Biochemist: The target is an archaeal dihydroneopterin aldolase: MIDPARKYFHCTDRERAIFESGIKLGAIFHQYTGVPINESNREDIERTIEKSVMLQPFVKSVSVSINIDGHGNTSFRYMSLSGDMLDVRLTIKYKDQEVNARMQYMQDLDYPLMYLEE

The starting nanobody, numbered sequentially, is: QVQLVETGGGLVQAGGSLRLSCVASGGTFTAKFAGWFRQAPGKERDFVAGIIVTADFPYYQDSVKGRFTISRDNAKNTVYLQMNSLKPEDTAVYYCKANITLPSSPGEIIEVWGRGTLVTVSS

Folding the sequences together gives this model.
Amino acid sequence: MIDPARKYFHCTDRERAIFESGIKLGAIFHQYTGVPINESNREDIERTIEKSVMLQPFVKSVSVSINIDGHGNTSFRYMSLSGDMLDVRLTIKYKDQEVNARMQYMQDLDYPLMYLEE
Amino acid sequence: QVQLVETGGGLVQAGGSLRLSCVASGGTFTAKFAGWFRQAPGKERDFVAGIIVTADFPYYQDSVKGRFTISRDNAKNTVYLQMNSLKPEDTAVYYCKANITLPSSPGEIIEVWGRGTLVTVSS
């Protein structure tokens, strides 16, 4: 694994992996909210986000699930992708460290929370 | 302030072609999404085609797949919609939409719409 930015980081490998996981989840939220979506294109958009994220450094795996149920009334109407629709699971591997992170709408917080799993 | 201006609309016979252009001006920005919607008389505005810019991923409403092609020219801040094999049911006002960020607020997504261009397809 080539890491030309390593000299700028003054942290443990685990701290680096956690940092990278936060950046990736934040980027997914920022880059894709607002995109027109409905049931007819939902799976294509899920796979497209996954493929784009897999190109980023240190990403071992990513799973994107977009829940549009209860946000629209027909498959023909397009809605804007919002953060409360996203359920993203991300595994970052940096050297020997693996970090699992998730972005998930938490109904009790009314917020698409980004957090570490386990 | 960023503005979108559509051009290229007009009257065309069924089976014909038109190319719409959407030019963005009025400042420095980063595009996250650019696309086209249309509104036929008495109908709601509906998605036609878009590009998820960060993934370089074009996608289309089913009824226009194979007939319409969306593309971008970053150097000109322009998005195009090539419309081939036009049908009378394609008659609508076509609107350009972009989701952008400004350098001053890179975490804030701003949605911008054009004023629209009329496309009329006669039988």

Structural biologist: Every structure and binding outcome here is a prediction from a modeled interface, not a measurement.

Biochemist: The first mutant combines p.Tyr59Lys in the binder's CDR2 with p.Ile109Tyr in CDR3. What do the original residues touch?

Structural biologist: Tyr59 hydrogen-bonds to the target's Pro36 backbone and rests against Asn41 and Ile45, while Ile109 meets its His30. The pair is computed to be strongly unfavorable, so the starting design remains the reference. No reliable binding mode emerges, and either edit could be responsible.

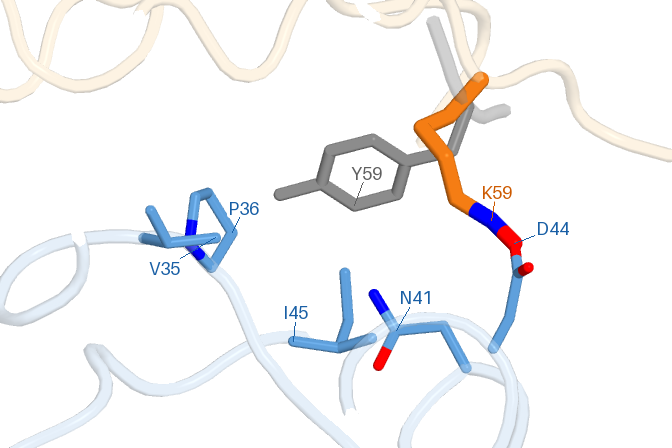
The p.Tyr59Lys edit near target Pro36, Asn41 and Ile45, with the old side chain gray, the new one orange and target residues blue. In every panel, a dashed line is a polar contact in that particular model; the text goes by what most predictions agree on, which may be fewer bonds.

Biochemist: What about p.Phe33Leu in CDR1?

Structural biologist: Phe33 lies against Val35 and Pro36 on a target strand. The mutant badly underperforms in silico and cannot be placed with confidence. Leucine stays hydrophobic but lacks the flat ring that probably suits this patch.

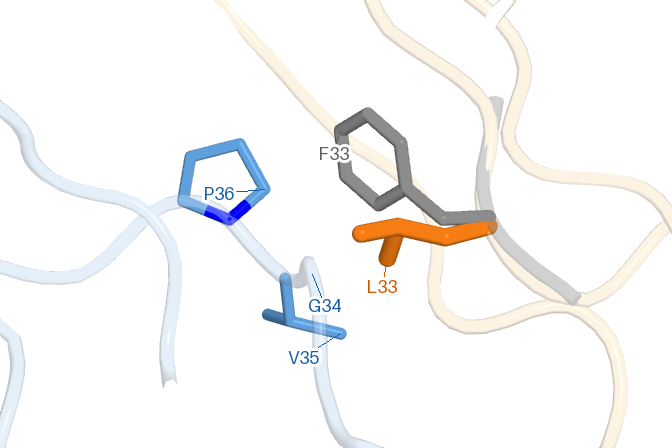
The p.Phe33Leu mutant laid onto the reference pose, beside target Gly34, Val35 and Pro36.

Biochemist: And p.Phe33Val, against the same two residues?

Structural biologist: It is computed to be highly unfavorable, with no dependable pose. Valine is shorter still and may leave that surface uncovered.

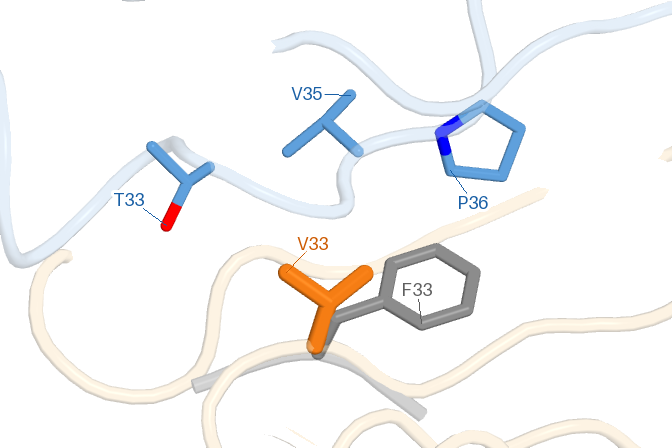
The p.Phe33Val edit near target Thr33, Val35 and Pro36.

Biochemist: How does p.Asn99Tyr in CDR3 fare?

Structural biologist: Asn99 hydrogen-bonds to the backbone of the target's Gly34. Its replacement underperforms heavily in silico, leaving the complex uncertain. A bulky ring probably cannot reproduce the small amide's close approach to the strand.

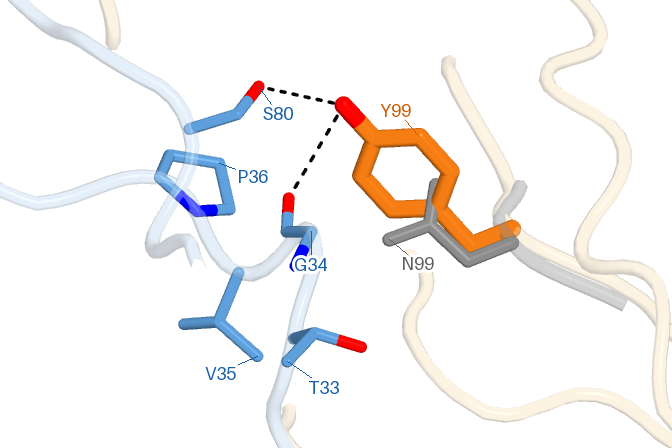
The p.Asn99Tyr edit near target Gly34, Val35 and Pro36.

Biochemist: What happens with p.Thr54Ile and p.Tyr59Gln together in CDR2?

Structural biologist: Thr54 touches the target's Gln31, and Tyr59 spans its Pro36, Asn41 and Ile45. The combination is computed to be very unfavorable and yields no trustworthy pose. Glutamine can hydrogen-bond but lacks tyrosine's broad face, although the isoleucine could also be at fault.

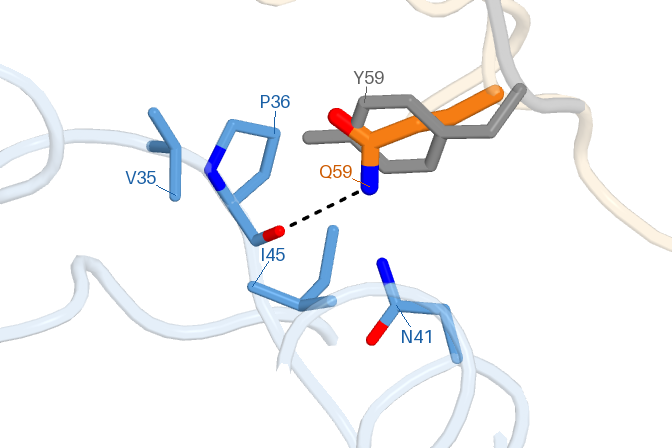
The p.Tyr59Gln edit near target Pro36, Asn41 and Ile45.

Biochemist: What does p.Thr101Ile do in CDR3?

Structural biologist: Thr101 has no consistent contact with the target. The edit is computed to be about neutral and is not kept. Isoleucine finds no steady partner either. Elsewhere, binder Phe37 gains contact with target Tyr78, and binder Phe57 with target Asp44, without evident benefit.

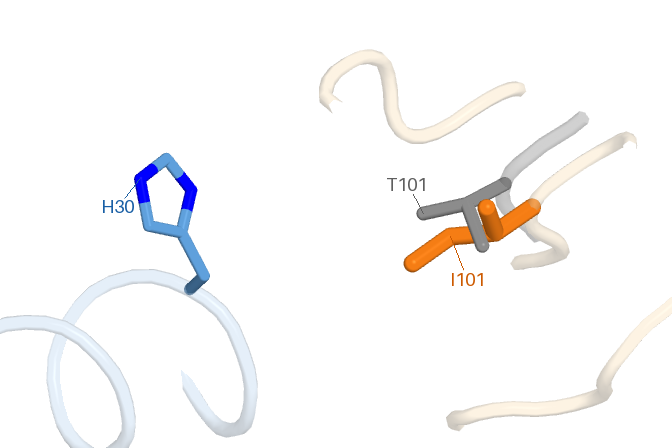
The p.Thr101Ile edit, with target His30.

Biochemist: Back at the ring covering the target's Val35 and Pro36, what about p.Phe33Met?

Structural biologist: In silico, it underperforms by a wide margin. Methionine reaches both residues, but the nanobody adopts a different pose. A flexible chain perhaps cannot fix the orientation as a rigid ring does.

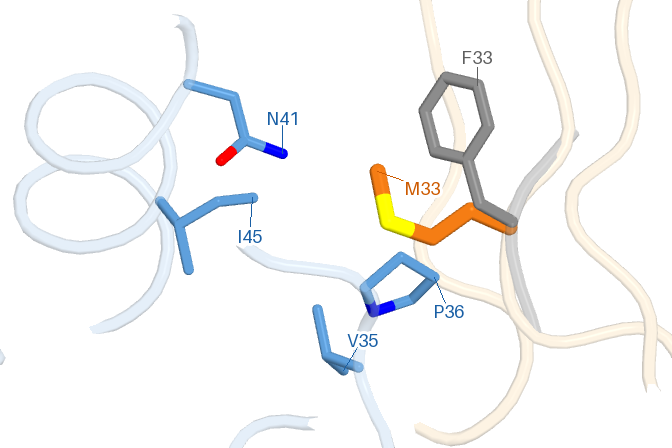
The p.Phe33Met edit near target Val35 and Pro36, with the old binder laid onto the new pose.

Biochemist: And p.Ile52Trp in CDR2?

Structural biologist: Ile52 nestles among the target's Tyr32, Val35 and Ile45. The swap is computed to be severely unfavorable, with no convincing placement. Tryptophan is probably too large for that hydrophobic niche.

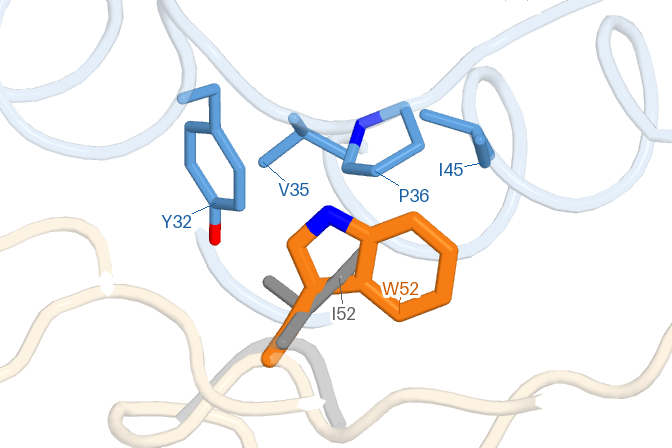
The p.Ile52Trp mutant laid onto the reference pose, near target Tyr32, Val35 and Ile45.

Biochemist: Suppose p.Phe33Val is paired with p.Thr54Val?

Structural biologist: These replace the residues touching the target's Val35 and Pro36, and its Gln31, respectively. The mutant greatly underperforms in silico and has no reliable pose. Since p.Phe33Val does that alone, we learn little about Val54.

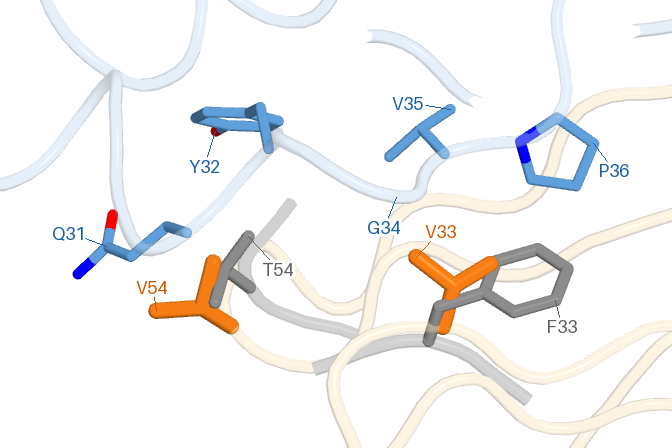
The p.Phe33Val and p.Thr54Val edits near target Gln31, Tyr32, Val35 and Pro36.

Biochemist: What about p.Ile109Thr?

Structural biologist: Ile109 leans on His30 in a target helix. This mutant clearly outperforms in silico and becomes the reference. Threonine only grazes His30, so the contacts do not explain the gain. A smaller, more polar group may simply suit that spot.

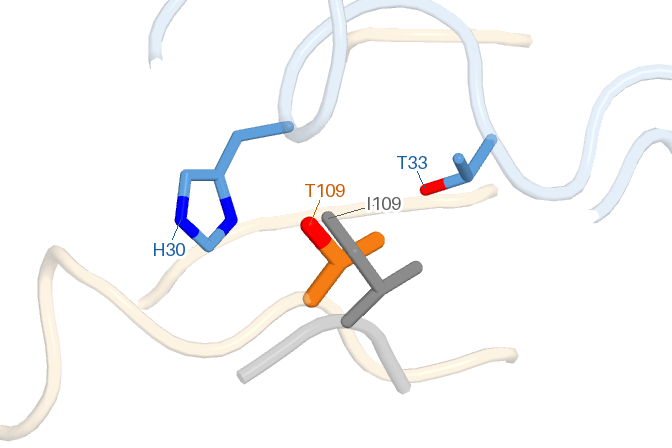
The p.Ile109Thr edit near target His30 and Thr33.

Biochemist: With Thr109 in place, how does p.Tyr59Asn fare?

Structural biologist: Tyr59 hydrogen-bonds to the target's Pro36 backbone and contacts Pro36, Asn41 and Ile45. Asparagine is computed to be deeply unfavorable, and the pose becomes uncertain. This isolates position 59: like lysine and glutamine, asparagine probably cannot supply both the ring's packing and its well-placed hydroxyl.

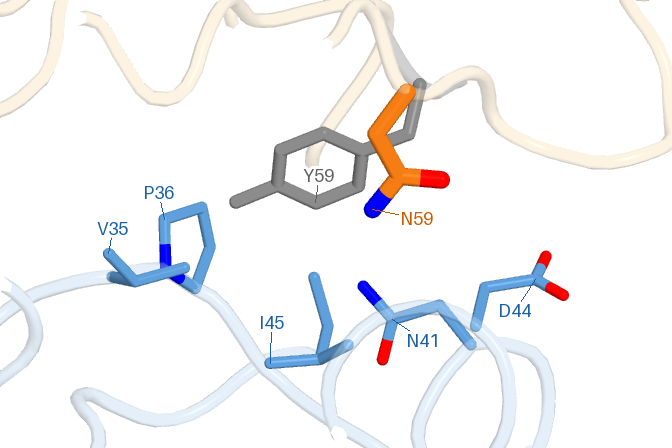
The p.Tyr59Asn edit near target Pro36, Asn41 and Ile45.

Biochemist: And p.Thr54Val as the only edit to this reference?

Structural biologist: Thr54 sits against the target's Gln31. The edit is computed to be favorable and is carried forward. Valine keeps Gln31 and adds Tyr32, plausibly because a methyl suits that aromatic neighbor better than a hydroxyl. Binder Lys32 also gains contact with Gln31, and the salt bridge to target Arg77 passes from binder Glu44 to Asp46.

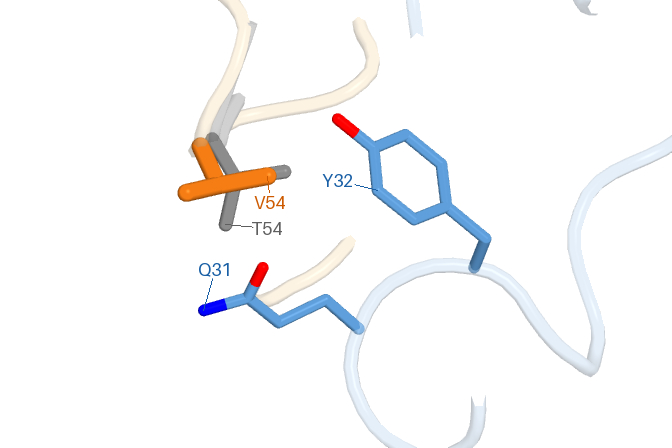
The p.Thr54Val edit near target Gln31 and Tyr32.

Biochemist: What does p.Phe33Ile give?

Structural biologist: It replaces the ring over the target's Val35 and Pro36, and falls far behind in silico, without a credible pose. Hydrophobicity alone again seems insufficient.

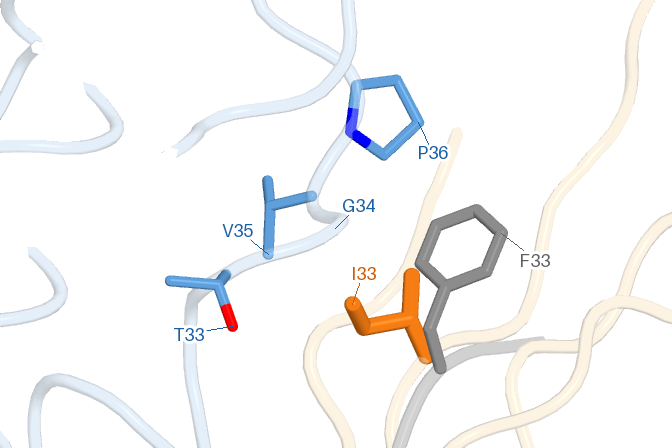
The p.Phe33Ile edit near target Gly34, Val35 and Pro36.

Biochemist: How about p.Phe57Leu in CDR2?

Structural biologist: Phe57 covers Asp44 and Thr48 on a target helix. The mutant is computed to be markedly unfavorable. Leucine retains Thr48 but loses Asp44, suggesting that the ring's breadth is needed to span the helical turn.

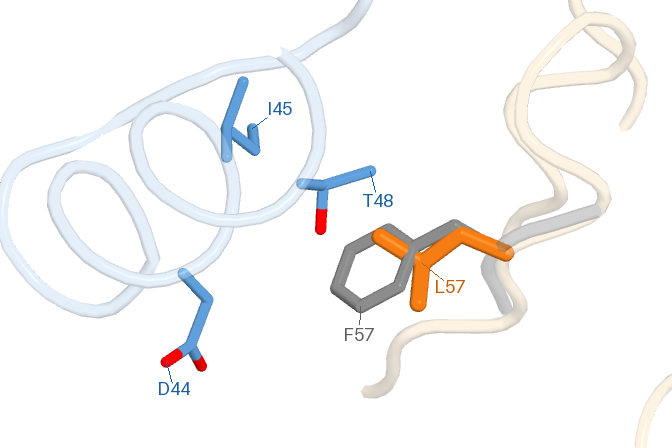
The p.Phe57Leu edit near target Asp44, Ile45 and Thr48.

Biochemist: And p.Phe33Trp?

Structural biologist: Here too, the original ring touches the target's Val35 and Pro36. The mutant performs about equally in silico, so the reference keeps Phe33. Tryptophan preserves both contacts. As the only tolerated replacement, it suggests that an aromatic face matters, consistent with the way such rings stack against proline.

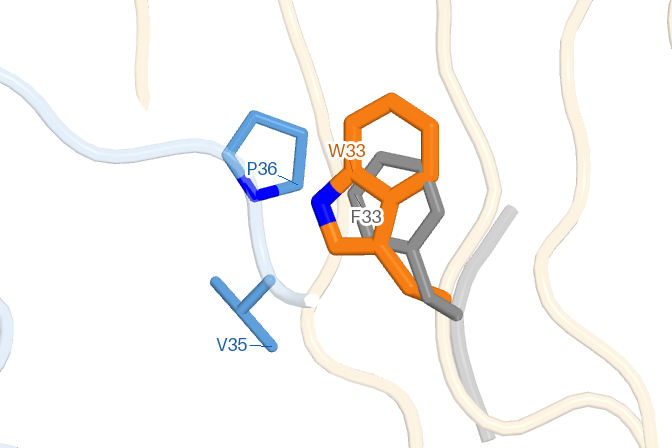
The p.Phe33Trp edit near target Val35 and Pro36.

Biochemist: What about p.Lys32Leu in CDR1 with p.Glu111Tyr in CDR3?

Structural biologist: Binder Lys32 hydrogen-bonds to the target's His30 backbone and touches Gln31, while Glu111 has no stable partner on the target. The pair plainly outperforms in silico and becomes the reference. Leu32 only brushes His30 and Gln31, while Tyr111 settles against the target's Gly34. Binder Glu44 regains its salt bridge to target Arg77, and Asp46 loses its packing there. Glycine leaves backbone exposed for a ring to cover, which may help, but neither edit can be credited separately.

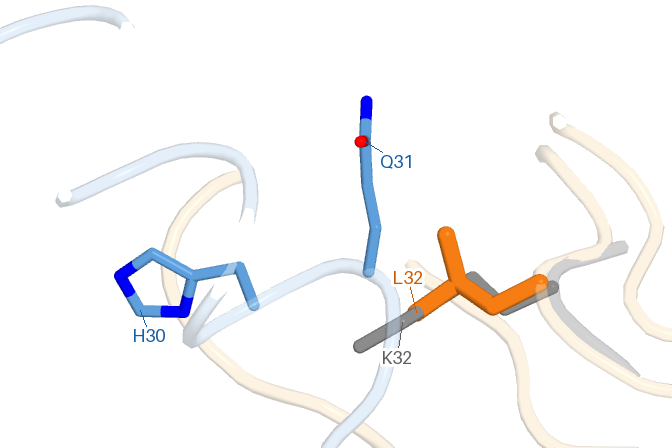
The p.Lys32Leu edit near target His30 and Gln31.

Biochemist: Which design is best overall?

Structural biologist: The one carrying p.Lys32Leu, p.Thr54Val, p.Ile109Thr and p.Glu111Tyr. It far outperforms the starting design in silico, with a confidently predicted interface.

Its sequence is: QVQLVETGGGLVQAGGSLRLSCVASGGTFTALFAGWFRQAPGKERDFVAGIIVVADFPYYQDSVKGRFTISRDNAKNTVYLQMNSLKPEDTAVYYCKANITLPSSPGETIYVWGRGTLVTVSS

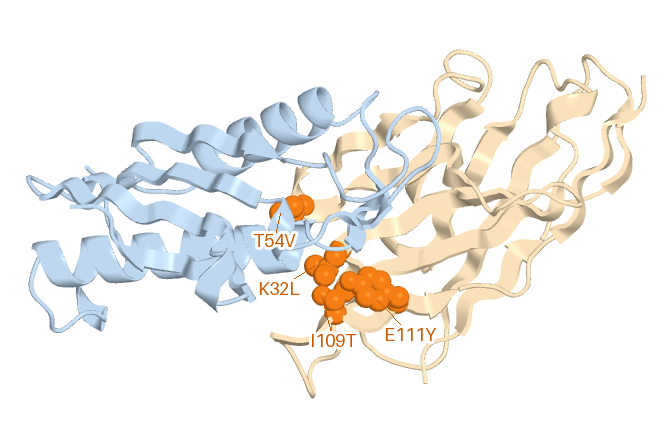
The whole final complex, with the target pale blue, the binder pale orange and side chains that differ from the start as orange spheres.

Biochemist: So what does this target want from a binder?

Structural biologist: The predictions favor aromatic and hydrophobic coverage of its Gly34–Pro36 strand and the neighboring helices. On the binder, that means phenylalanine or tryptophan at 33, compact isoleucine at 52, phenylalanine at 57 and tyrosine at 59. Tyr59 and Asn99 also anchor the binder to the target's backbone. Framework Phe37 and Phe47 contact the target's Pro36 and Tyr78, and Glu44 pairs with its Arg77, though none of these was varied.

Around that core, the predictions favor valine at 54, threonine at 109, and Leu32 with Tyr111 as a pair. They argue against nonaromatic replacements at 33, 57 or 59, and against bulky rings at 52 or 99.